# Designing a nanobody against a DUF151 domain-containing protein

Target, a DUF151 domain-containing protein: MDVLIDSIRAVETPTGMVPVVLLAPRDDPESEAVFAIYVGVDEARSIARGQDAVDLPRPFTHDLFLDAIEELGGRVATVAVSDLEEGTYYADLELDTPRTEASLDARPSDAIALAARTGAPIAVDDDLFESESQNRQEFEDLAEIRELMRHE

Starting nanobody binder, numbered sequentially along its chain: QVQLQESGGGLVQTGGSLRLSCKASGRTRRIFEMAWSRQAPGKQREFVASIILQIGFTYYSGSVKGRFTVSRDNAKETVYLQMNDLKPEDSAVYYCAADQLGPGGSSGPAFEYWGRGTQVTVSS

Structure prediction before any mutation:
């Protein structure tokens, strides 16, 4: 299933704040079903910066990573969120390179940060989305991460 | 409804180790964070450790960091507290706690569900 980044929100917990990336179906962006990926604060900031095309005086790690891929003649082809194994999601980072297609095992947060910068398609396995998606309303009252970044 | 059941408490000598377990039952799919707290006689309940079930992030109080490890099982139904290098001041009733996303996706500032506790006694 092709998805897009719907929003990046913050879950307040007794012990702190945990960002969540919400992925909505590309063909139905207003769907009640969203796929939630919980990430660290630094990862959420990187994804948000990628979406906003923020220019920095020095490259962030994900910017440098993309520069390296492109300097070697490659590009990010797709990002696919897959497998719930041992309670953890994985992402396949599909690259087109001059020699061959390559697939790297990546954290979902890193793969999504690259997709946000490149416009590469994001997919979630159909069975995974169906079994693990949550109702959008569960997240609608959470602050959007950019609001919290502005006040820090 | 979520029910939490602690186990693994007991008597251990100073410097020893003990492993606590907390099993969640009921409507567990929306549990977001599970935690351990403790209360010694005459003292306030204090935070010990927690884990964000989905991503495995852990948090520890300063008094236990480096000695205690919180972990989860693959099904995210059980959390563990491995306690090493135990000291008499670690003696307390240890409680499991859980918090979940409520309707509308918000989490409260306090843990919503609590177990009955398990006694840990560290002898000199």
């Amino acid at each position: 299933m092709d998805v897009l980044i719907d929003s990046i929100r913050a879950v307040e917990t007794p012990t702190g704040m945990v960002p969540v990336v919400l992925l909505a179906p590309r063909d139905d962006p207003e769907s009640e079903a969203v796929f939630a990926i919980y990430v660290g604060v630094d990862e959420a900031r990187s994804i948000a910066r990628g979406q906003d095309a923020v220019d920095l005086p020095r490259p962030f790690t994900h910017d440098l990573f993309l520069d390296a891929i492109e300097e070697l003649g490659g590009r990010v082809a797709t990002v696919a969120v897959s497998d719930l194994e041992e309670g953890t999601y994985y992402a396949d980072l599909e690259l087109d390179t001059p020699r061959t297609e390559a697939s790297l095992d990546a954290r979902p947060s890193d793969a999504i940060a690259l997709a946000a910068r490149t416009g590469a398609p994001i997919a979630v396995d159909d069975d995974l989305f169906e079994s693990e998606s949550q109702n959008r309303q569960e997240f609608e009252d959470l602050a959007e991460i950019r609001e919290l970044m502005r006040h820090e | 409804q979520v029910q939490l059941q602690e186990s693994g408490g007991g008597l251990v000598q100073t410097g020893g180790s003990l492993r606590l377990s907390c099993k969640a039952s009921g409507r567990t799919r929306r549990i977001f964070e599970m935690a351990w707290s403790r209360q010694a006689p005459g003292k306030q309940r204090e935070f010990v450790a927690s884990i964000i079930l989905q991503i495995g992030f852990t948090y520890y109080s300063g008094s236990v960091k480096g000695r205690f490890t919180v972990s989860r099982d693959n099904a995210k139904e059980t959390v563990y507290l491995q306690m090493n290098d135990l000291k008499p001041e670690d003696s307390a009733v240890y409680y499991c706690a859980a918090d979940q996303l409520g309707p509308g996706g918000s989490s409260g500032p306090a843990f919503e569900y609590w177990g009955r506790g398990t006694q840990v006694t560290v002898s000199s």

All structures and binding outcomes here are computed predictions, not measurements.

## CDR2 beside target residues 38–40

Q: The starting binder has no reliable pose, so its Phe57 has no assignable contacts. Which is predicted to bind more tightly, Phe57→Asp or the starting design?

A: The mutant, which becomes the running best. Asp57 only grazes target Gly40, too little to explain the gain.

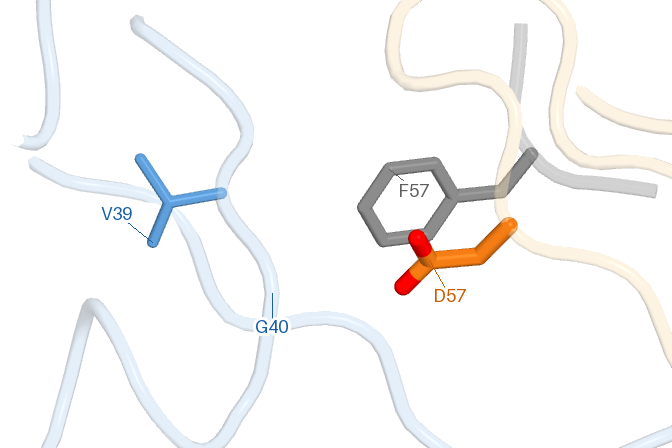
Phe57→Asp near target Val39 and Gly40, with the old side chain gray, the new one orange and target residues blue. Here and below, any dashes link polar atoms that lie close in one sampled model; a bond that most other predictions lack is treated as absent in the text.

Q: Binder Ile55 rests against target Tyr38 and Val39, while binder Gly108 skims target Glu12, Thr13 and Pro14. Does Ile55→Leu + Gly108→Leu hold on more tightly in the model?

A: Seemingly not; its grip loosens. No reliable pose remains. Leucine's different branching at 55 or added bulk at 108 may fit poorly.

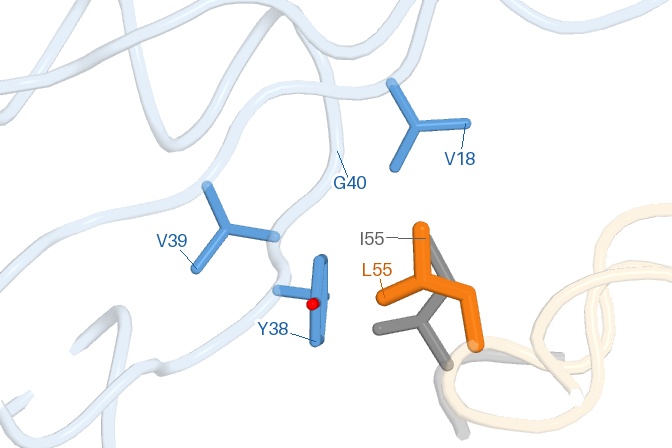
Ile55→Leu near target Val18, Tyr38, Val39 and Gly40.

## CDR3 and its neighbours along target residues 11–15

Q: Binder Pro103 brushes target Glu138, and binder Gly105 brushes target Val11 and Leu142. Can Pro103→Leu + Gly105→Glu be expected to out-bind the running best?

A: No, it falls far short, with no dependable placement. Replacing proline and glycine may reshape the loop, or the new glutamate may be repelled by nearby target acids.

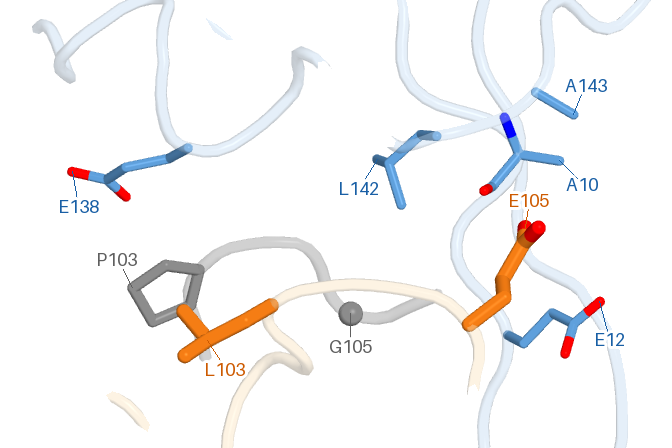
Pro103→Leu + Gly105→Glu laid onto the earlier pose, with target Ala10, Glu12, Glu138, Leu142 and Ala143.

Q: Binder Asp99 lies against target Pro14, and binder Ser107 grazes target Glu12. Does Asp99→Tyr + Ser107→Thr make the predicted association less stable?

A: No, it becomes far more stable, and both substitutions are kept. Tyr99 hydrogen-bonds to the backbone of target Glu12 and covers target Thr13 and Pro14. Binder Pro109 settles against the same residues, while Thr107 makes no lasting contact. An aromatic ring plausibly suits the target's proline, though this pair cannot assign credit.

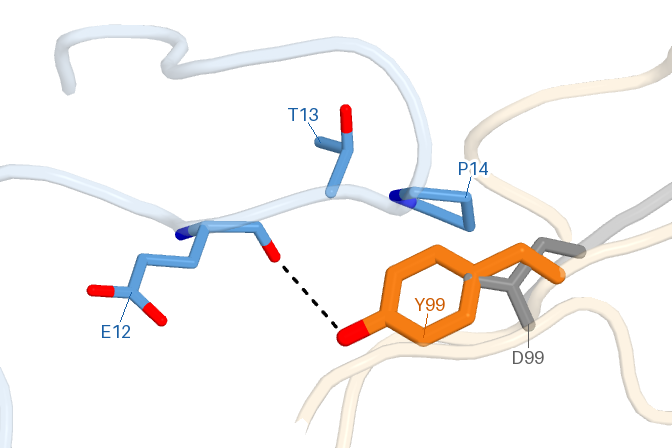
Asp99→Tyr near target Glu12, Thr13 and Pro14.

Q: Binder Ile55 sits against target Tyr38 and Val39, and binder Ala110 just reaches target Pro14. Compare Ile55→Gln + Ala110→Leu with the running best: which has tighter computed binding?

A: The running best, by far. Gln55 hydrogen-bonds to the backbone of target Val39, and Leu110 still only grazes target Pro14. A polar bond may be poor compensation for isoleucine's hydrophobic packing, although Leu110 could also contribute.

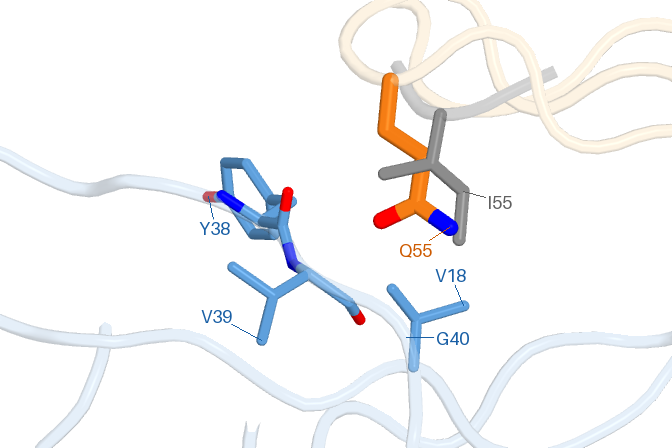
Ile55→Gln near target Val18, Tyr38, Val39 and Gly40.

Q: Binder Tyr99 bonds to the backbone of target Glu12 and covers target Thr13 and Pro14; binder Gly104 has no stable partner. Is Tyr99→Asp + Gly104→Ser predicted to grip more tightly?

A: Seemingly not; its grip loosens. Asp99 only brushes target Pro14, and Ser104 skims target Glu138, Asp141 and Leu142. Binder Gly105 and Thr107 gain hydrogen bonds to the target backbone, but binder Tyr59 and Pro109 lose packing, which seems to matter more.

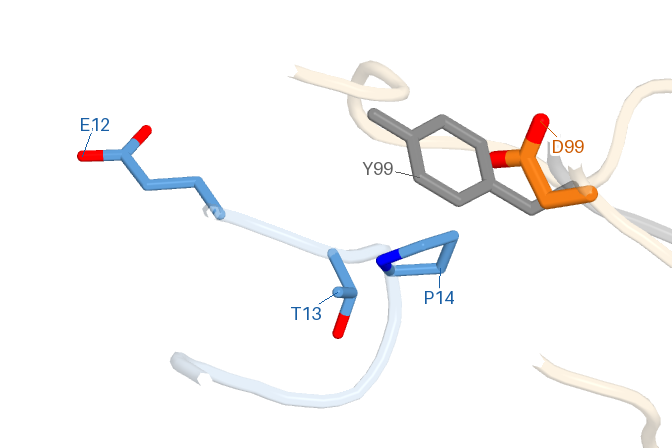
Tyr99→Asp near target Glu12, Thr13 and Pro14.

Q: Binder Glu33, in CDR1, hydrogen-bonds to target Thr13 and Thr15, while binder Tyr99 engages target Glu12 through Pro14. Can Glu33→Ile + Tyr99→Met out-bind the running best in the model?

A: No, it falls far short. Ile33 meets target Thr13 and Met99 meets target Pro14, but both positions lose their hydrogen bonds, and binder Pro109 loses its packing. Hydrophobic contact alone appears insufficient for this threonine-bearing loop.

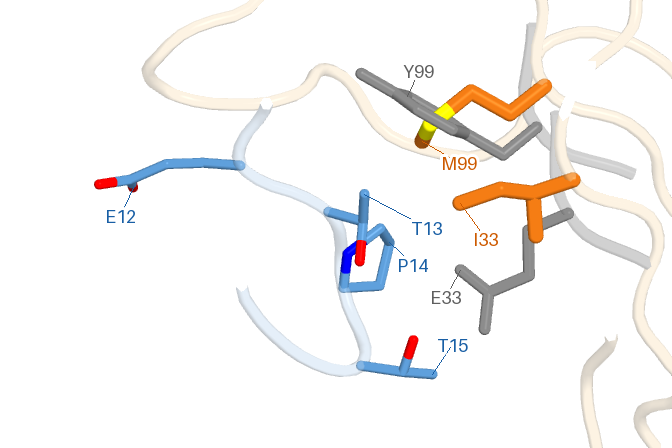
Glu33→Ile + Tyr99→Met near target Glu12, Thr13, Pro14 and Thr15.

Q: Binder Ile52, in CDR2, leans on target Val18; binder Gly102 has no lasting contact. Does Ile52→Leu + Gly102→Pro destabilize the modelled association?

A: No, it becomes far more stable, and both substitutions carry forward. Leu52 reaches target Thr13 as well as Val18, while binder Phe32 leaves that threonine. Binder Glu33 gains packing with target Thr13 and a bond to the target Thr15 backbone, and binder Arg30 bonds to the target Glu138 backbone. Pro102 has no stable partner. Leucine may fit better, proline may stiffen CDR3, or both.

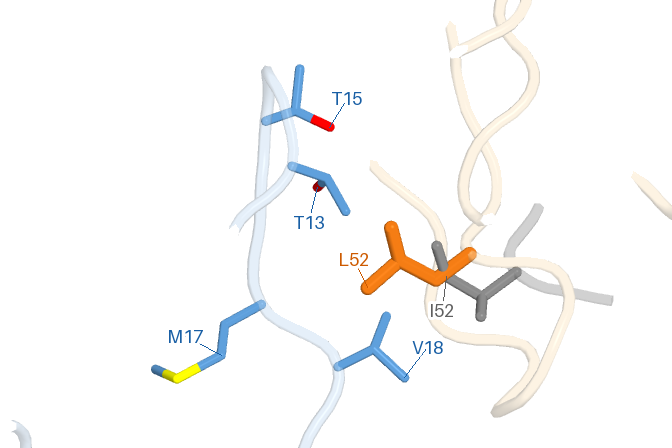
Ile52→Leu near target Thr13, Thr15, Met17 and Val18.

Q: Binder Tyr99 now rests on target Thr13 and Pro14. Which is predicted to bind more tightly, Tyr99→Asp or the running best?

A: The running best, by a wide margin. The mutant cannot be placed reliably. This lone substitution isolates position 99 and suggests that a small, charged side chain cannot replace the ring's broad packing surface.

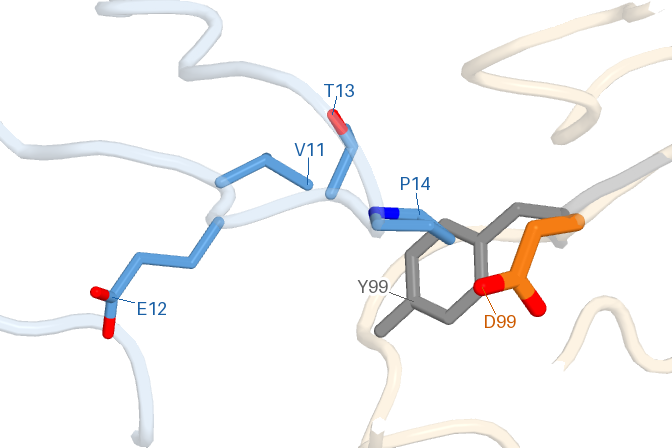
Tyr99→Asp laid onto the earlier pose, with target Val11, Glu12, Thr13 and Pro14.

## CDR1, CDR3 and the surface from target Glu138 to Tyr38

Q: Binder Arg29 forms a salt bridge with Glu138 in a target helix. Does Arg29→Pro hold on more tightly in the prediction?

A: Seemingly not; its grip loosens greatly. Pro29 makes no lasting contact, and binder Arg30 and Glu33 lose their bonds to the target backbone. Both the missing charge and proline's constraint on CDR1 could be responsible.

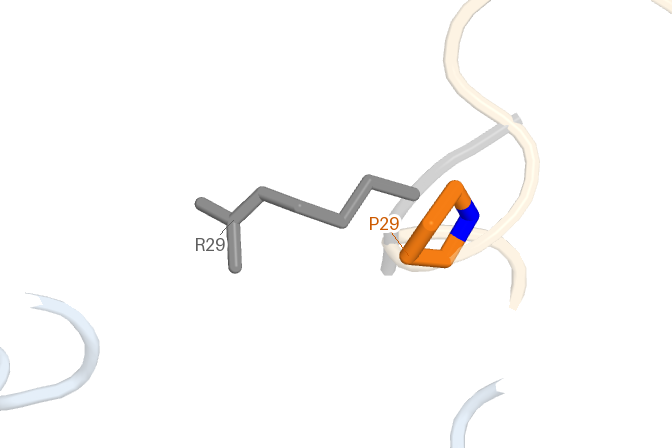
Arg29→Pro with the old binder laid onto the new pose and no target residue close enough to draw.

Q: Binder Tyr99 and Pro109 both cover target Thr13 and Pro14, with Pro109 also reaching target Glu12. Can Tyr99→Leu + Pro109→Gly be expected to out-bind the running best?

A: No, it falls far short. The pose shifts: Leu99 keeps only target Thr13, and Gly109 merely skims the stretch. Removing both rings probably takes away a firm surface for the target loop.

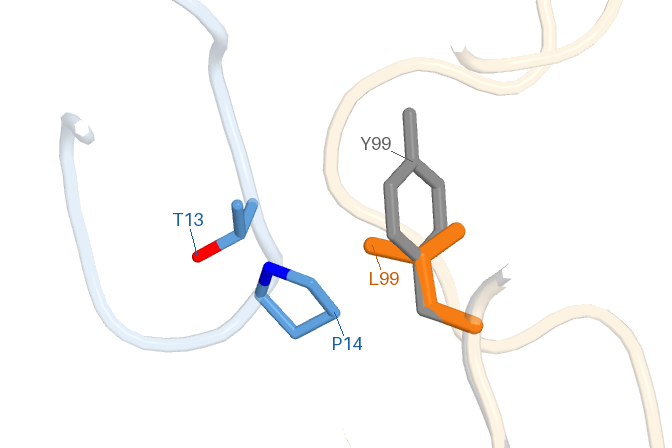
Tyr99→Leu near target Thr13 and Pro14, with the old binder laid onto the new pose.

Q: Binder Phe32 nestles against target Val11, Val18 and Tyr38, and binder Leu101 also meets target Val11. Does Phe32→Arg + Leu101→Phe make the computed association less stable?

A: Yes, far less stable, and no trustworthy pose emerges. A charge on this hydrophobic strand surface is likely costly, though the larger Phe101 might also crowd it.

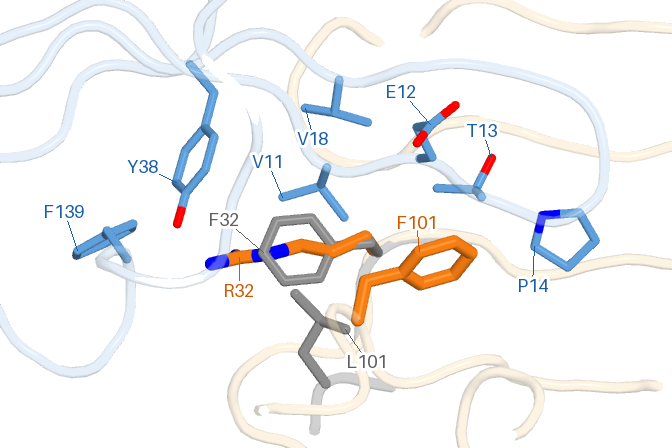
Phe32→Arg + Leu101→Phe laid onto the earlier pose, with target residues including Val11, Val18, Tyr38 and Phe139.

Q: Binder Arg30 holds target Glu138 through packing, a salt bridge and a backbone hydrogen bond; binder Ile55 contacts target Val18, Tyr38 and Val39. Which is predicted to bind more tightly, Arg30→Leu + Ile55→Val or the running best?

A: Neither; they look equivalent, so the running best stays. Leu30 still lies against target Glu138, Val55 keeps isoleucine's partners, and binder Leu52 gains target Gly16. Arg30's polar bonds seem dispensable here, and valine may serve because it shares isoleucine's hydrophobic, β-branched shape.

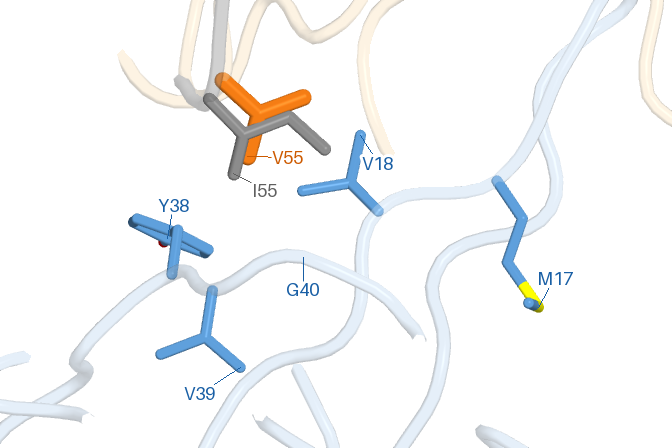
Ile55→Val near target Met17, Val18, Tyr38, Val39 and Gly40.

## Around target Thr15 and Gly16

Q: Binder Tyr59 covers target Thr15 and Gly16, and binder Tyr99 covers target Thr13 and Pro14. Does Tyr59→Ala + Tyr99→Ser have a tighter modelled grip?

A: Seemingly not; it is far looser. Ala59 loses steady contact, Ser99 retains only target Pro14, and the pose shifts. Small side chains probably leave the loop poorly enclosed, though the share of each is unknown.

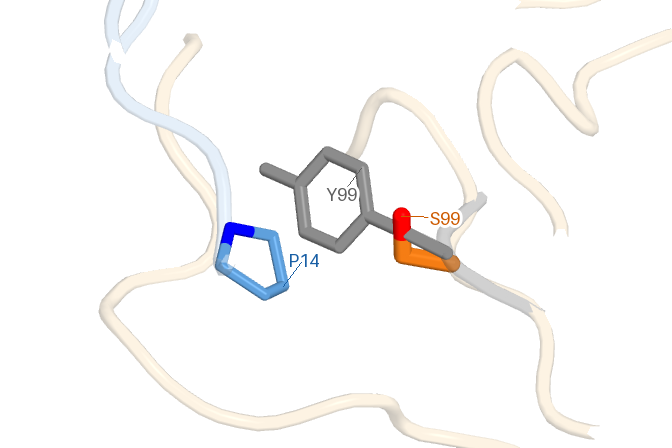
Tyr99→Ser near target Pro14, with the old binder laid onto the new pose.

Q: Binder Glu33 touches and hydrogen-bonds to target Thr13 and Thr15, including the latter's backbone. Can Glu33→Phe out-bind the running best in the prediction?

A: No, it falls far short. Phe33 hardly reaches target Thr15, and the binder shifts, moving its Leu52 from target Thr13 and Val18 to Tyr38 and Val39. Glutamate's hydrogen bonds, which a bulky phenyl ring cannot supply, likely keep the binder aligned.

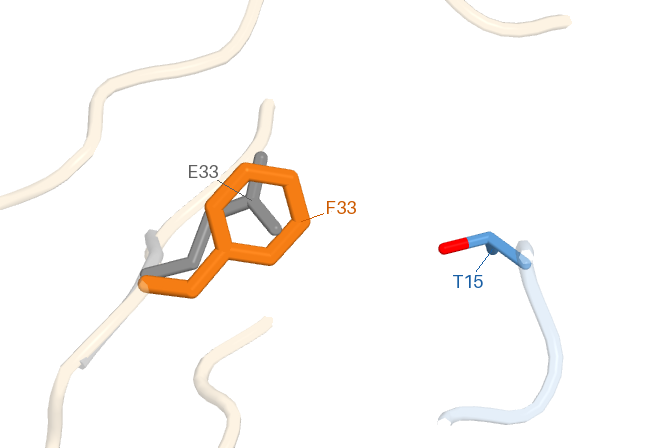
Glu33→Phe near target Thr15, with the old binder laid onto the new pose.

Q: Binder Ser50 hydrogen-bonds to target Thr15, and binder Tyr59 lies over target Thr15 and Gly16. Does Ser50→Asp + Tyr59→Asn make the predicted association less stable?

A: Yes, far less stable. Asp50 still bonds to target Thr15 and presses against it, but Asn59 has no lasting contact and binder Ile55 loses target Val18. The missing ring may be responsible, as may an added negative charge near binder Glu33.

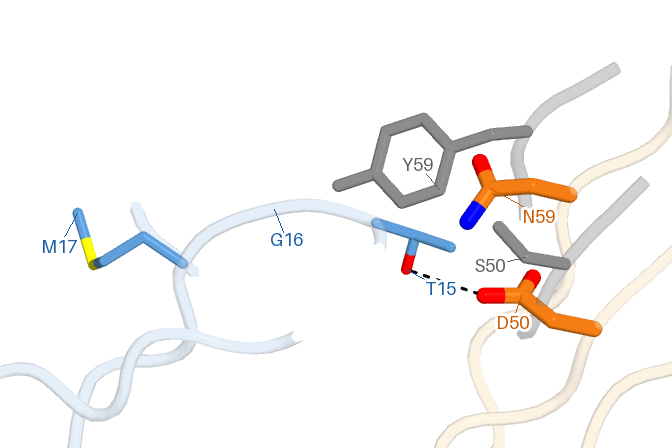
Ser50→Asp + Tyr59→Asn near target Thr15, Gly16 and Met17.

## The whole interface

The best design overall carries Phe57→Asp + Asp99→Tyr + Ser107→Thr + Ile52→Leu + Gly102→Pro. It has a confidently modelled interface and is predicted to bind far better than the start.

Its sequence: QVQLQESGGGLVQTGGSLRLSCKASGRTRRIFEMAWSRQAPGKQREFVASILLQIGDTYYSGSVKGRFTVSRDNAKETVYLQMNDLKPEDSAVYYCAAYQLPPGGSTGPAFEYWGRGTQVTVSS

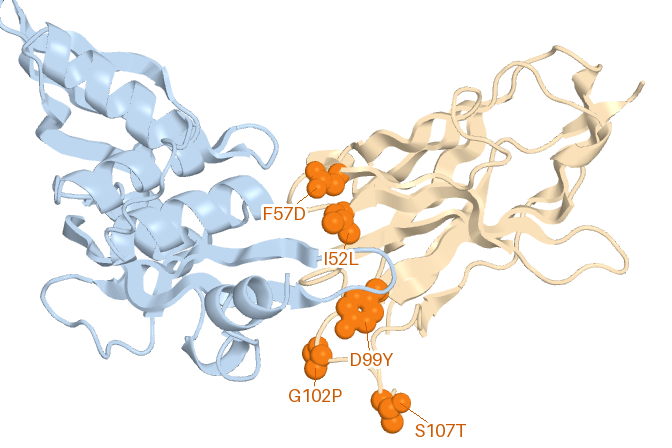
The final complex, with the target pale blue, the binder pale orange and side chains that differ from the start as orange spheres.

The predictions favor a binder that surrounds the target's Thr13–Gly16 loop with hydrogen bonds and rings. Single substitutions support glutamate at binder position 33 for the target threonines, tyrosine at 99 for target Thr13 and Pro14, and, away from the loop, arginine at 29 for target Glu138.

Paired substitutions suggest, less firmly, keeping binder Tyr59, Pro109, Leu52 and a small, polar Ser50 around that loop. The target's hydrophobic patch of Val11, Val18, Tyr38 and Val39 appears to suit binder Phe32, Leu101 and either isoleucine or valine at 55. Binder position 30 seems to tolerate leucine.

The predictions argue against aspartate at binder position 99, phenylalanine at 33 and proline at 29. More tentatively, they disfavor removing the rings around the target loop or placing charged and polar side chains on the hydrophobic patch, even when a new hydrogen bond results.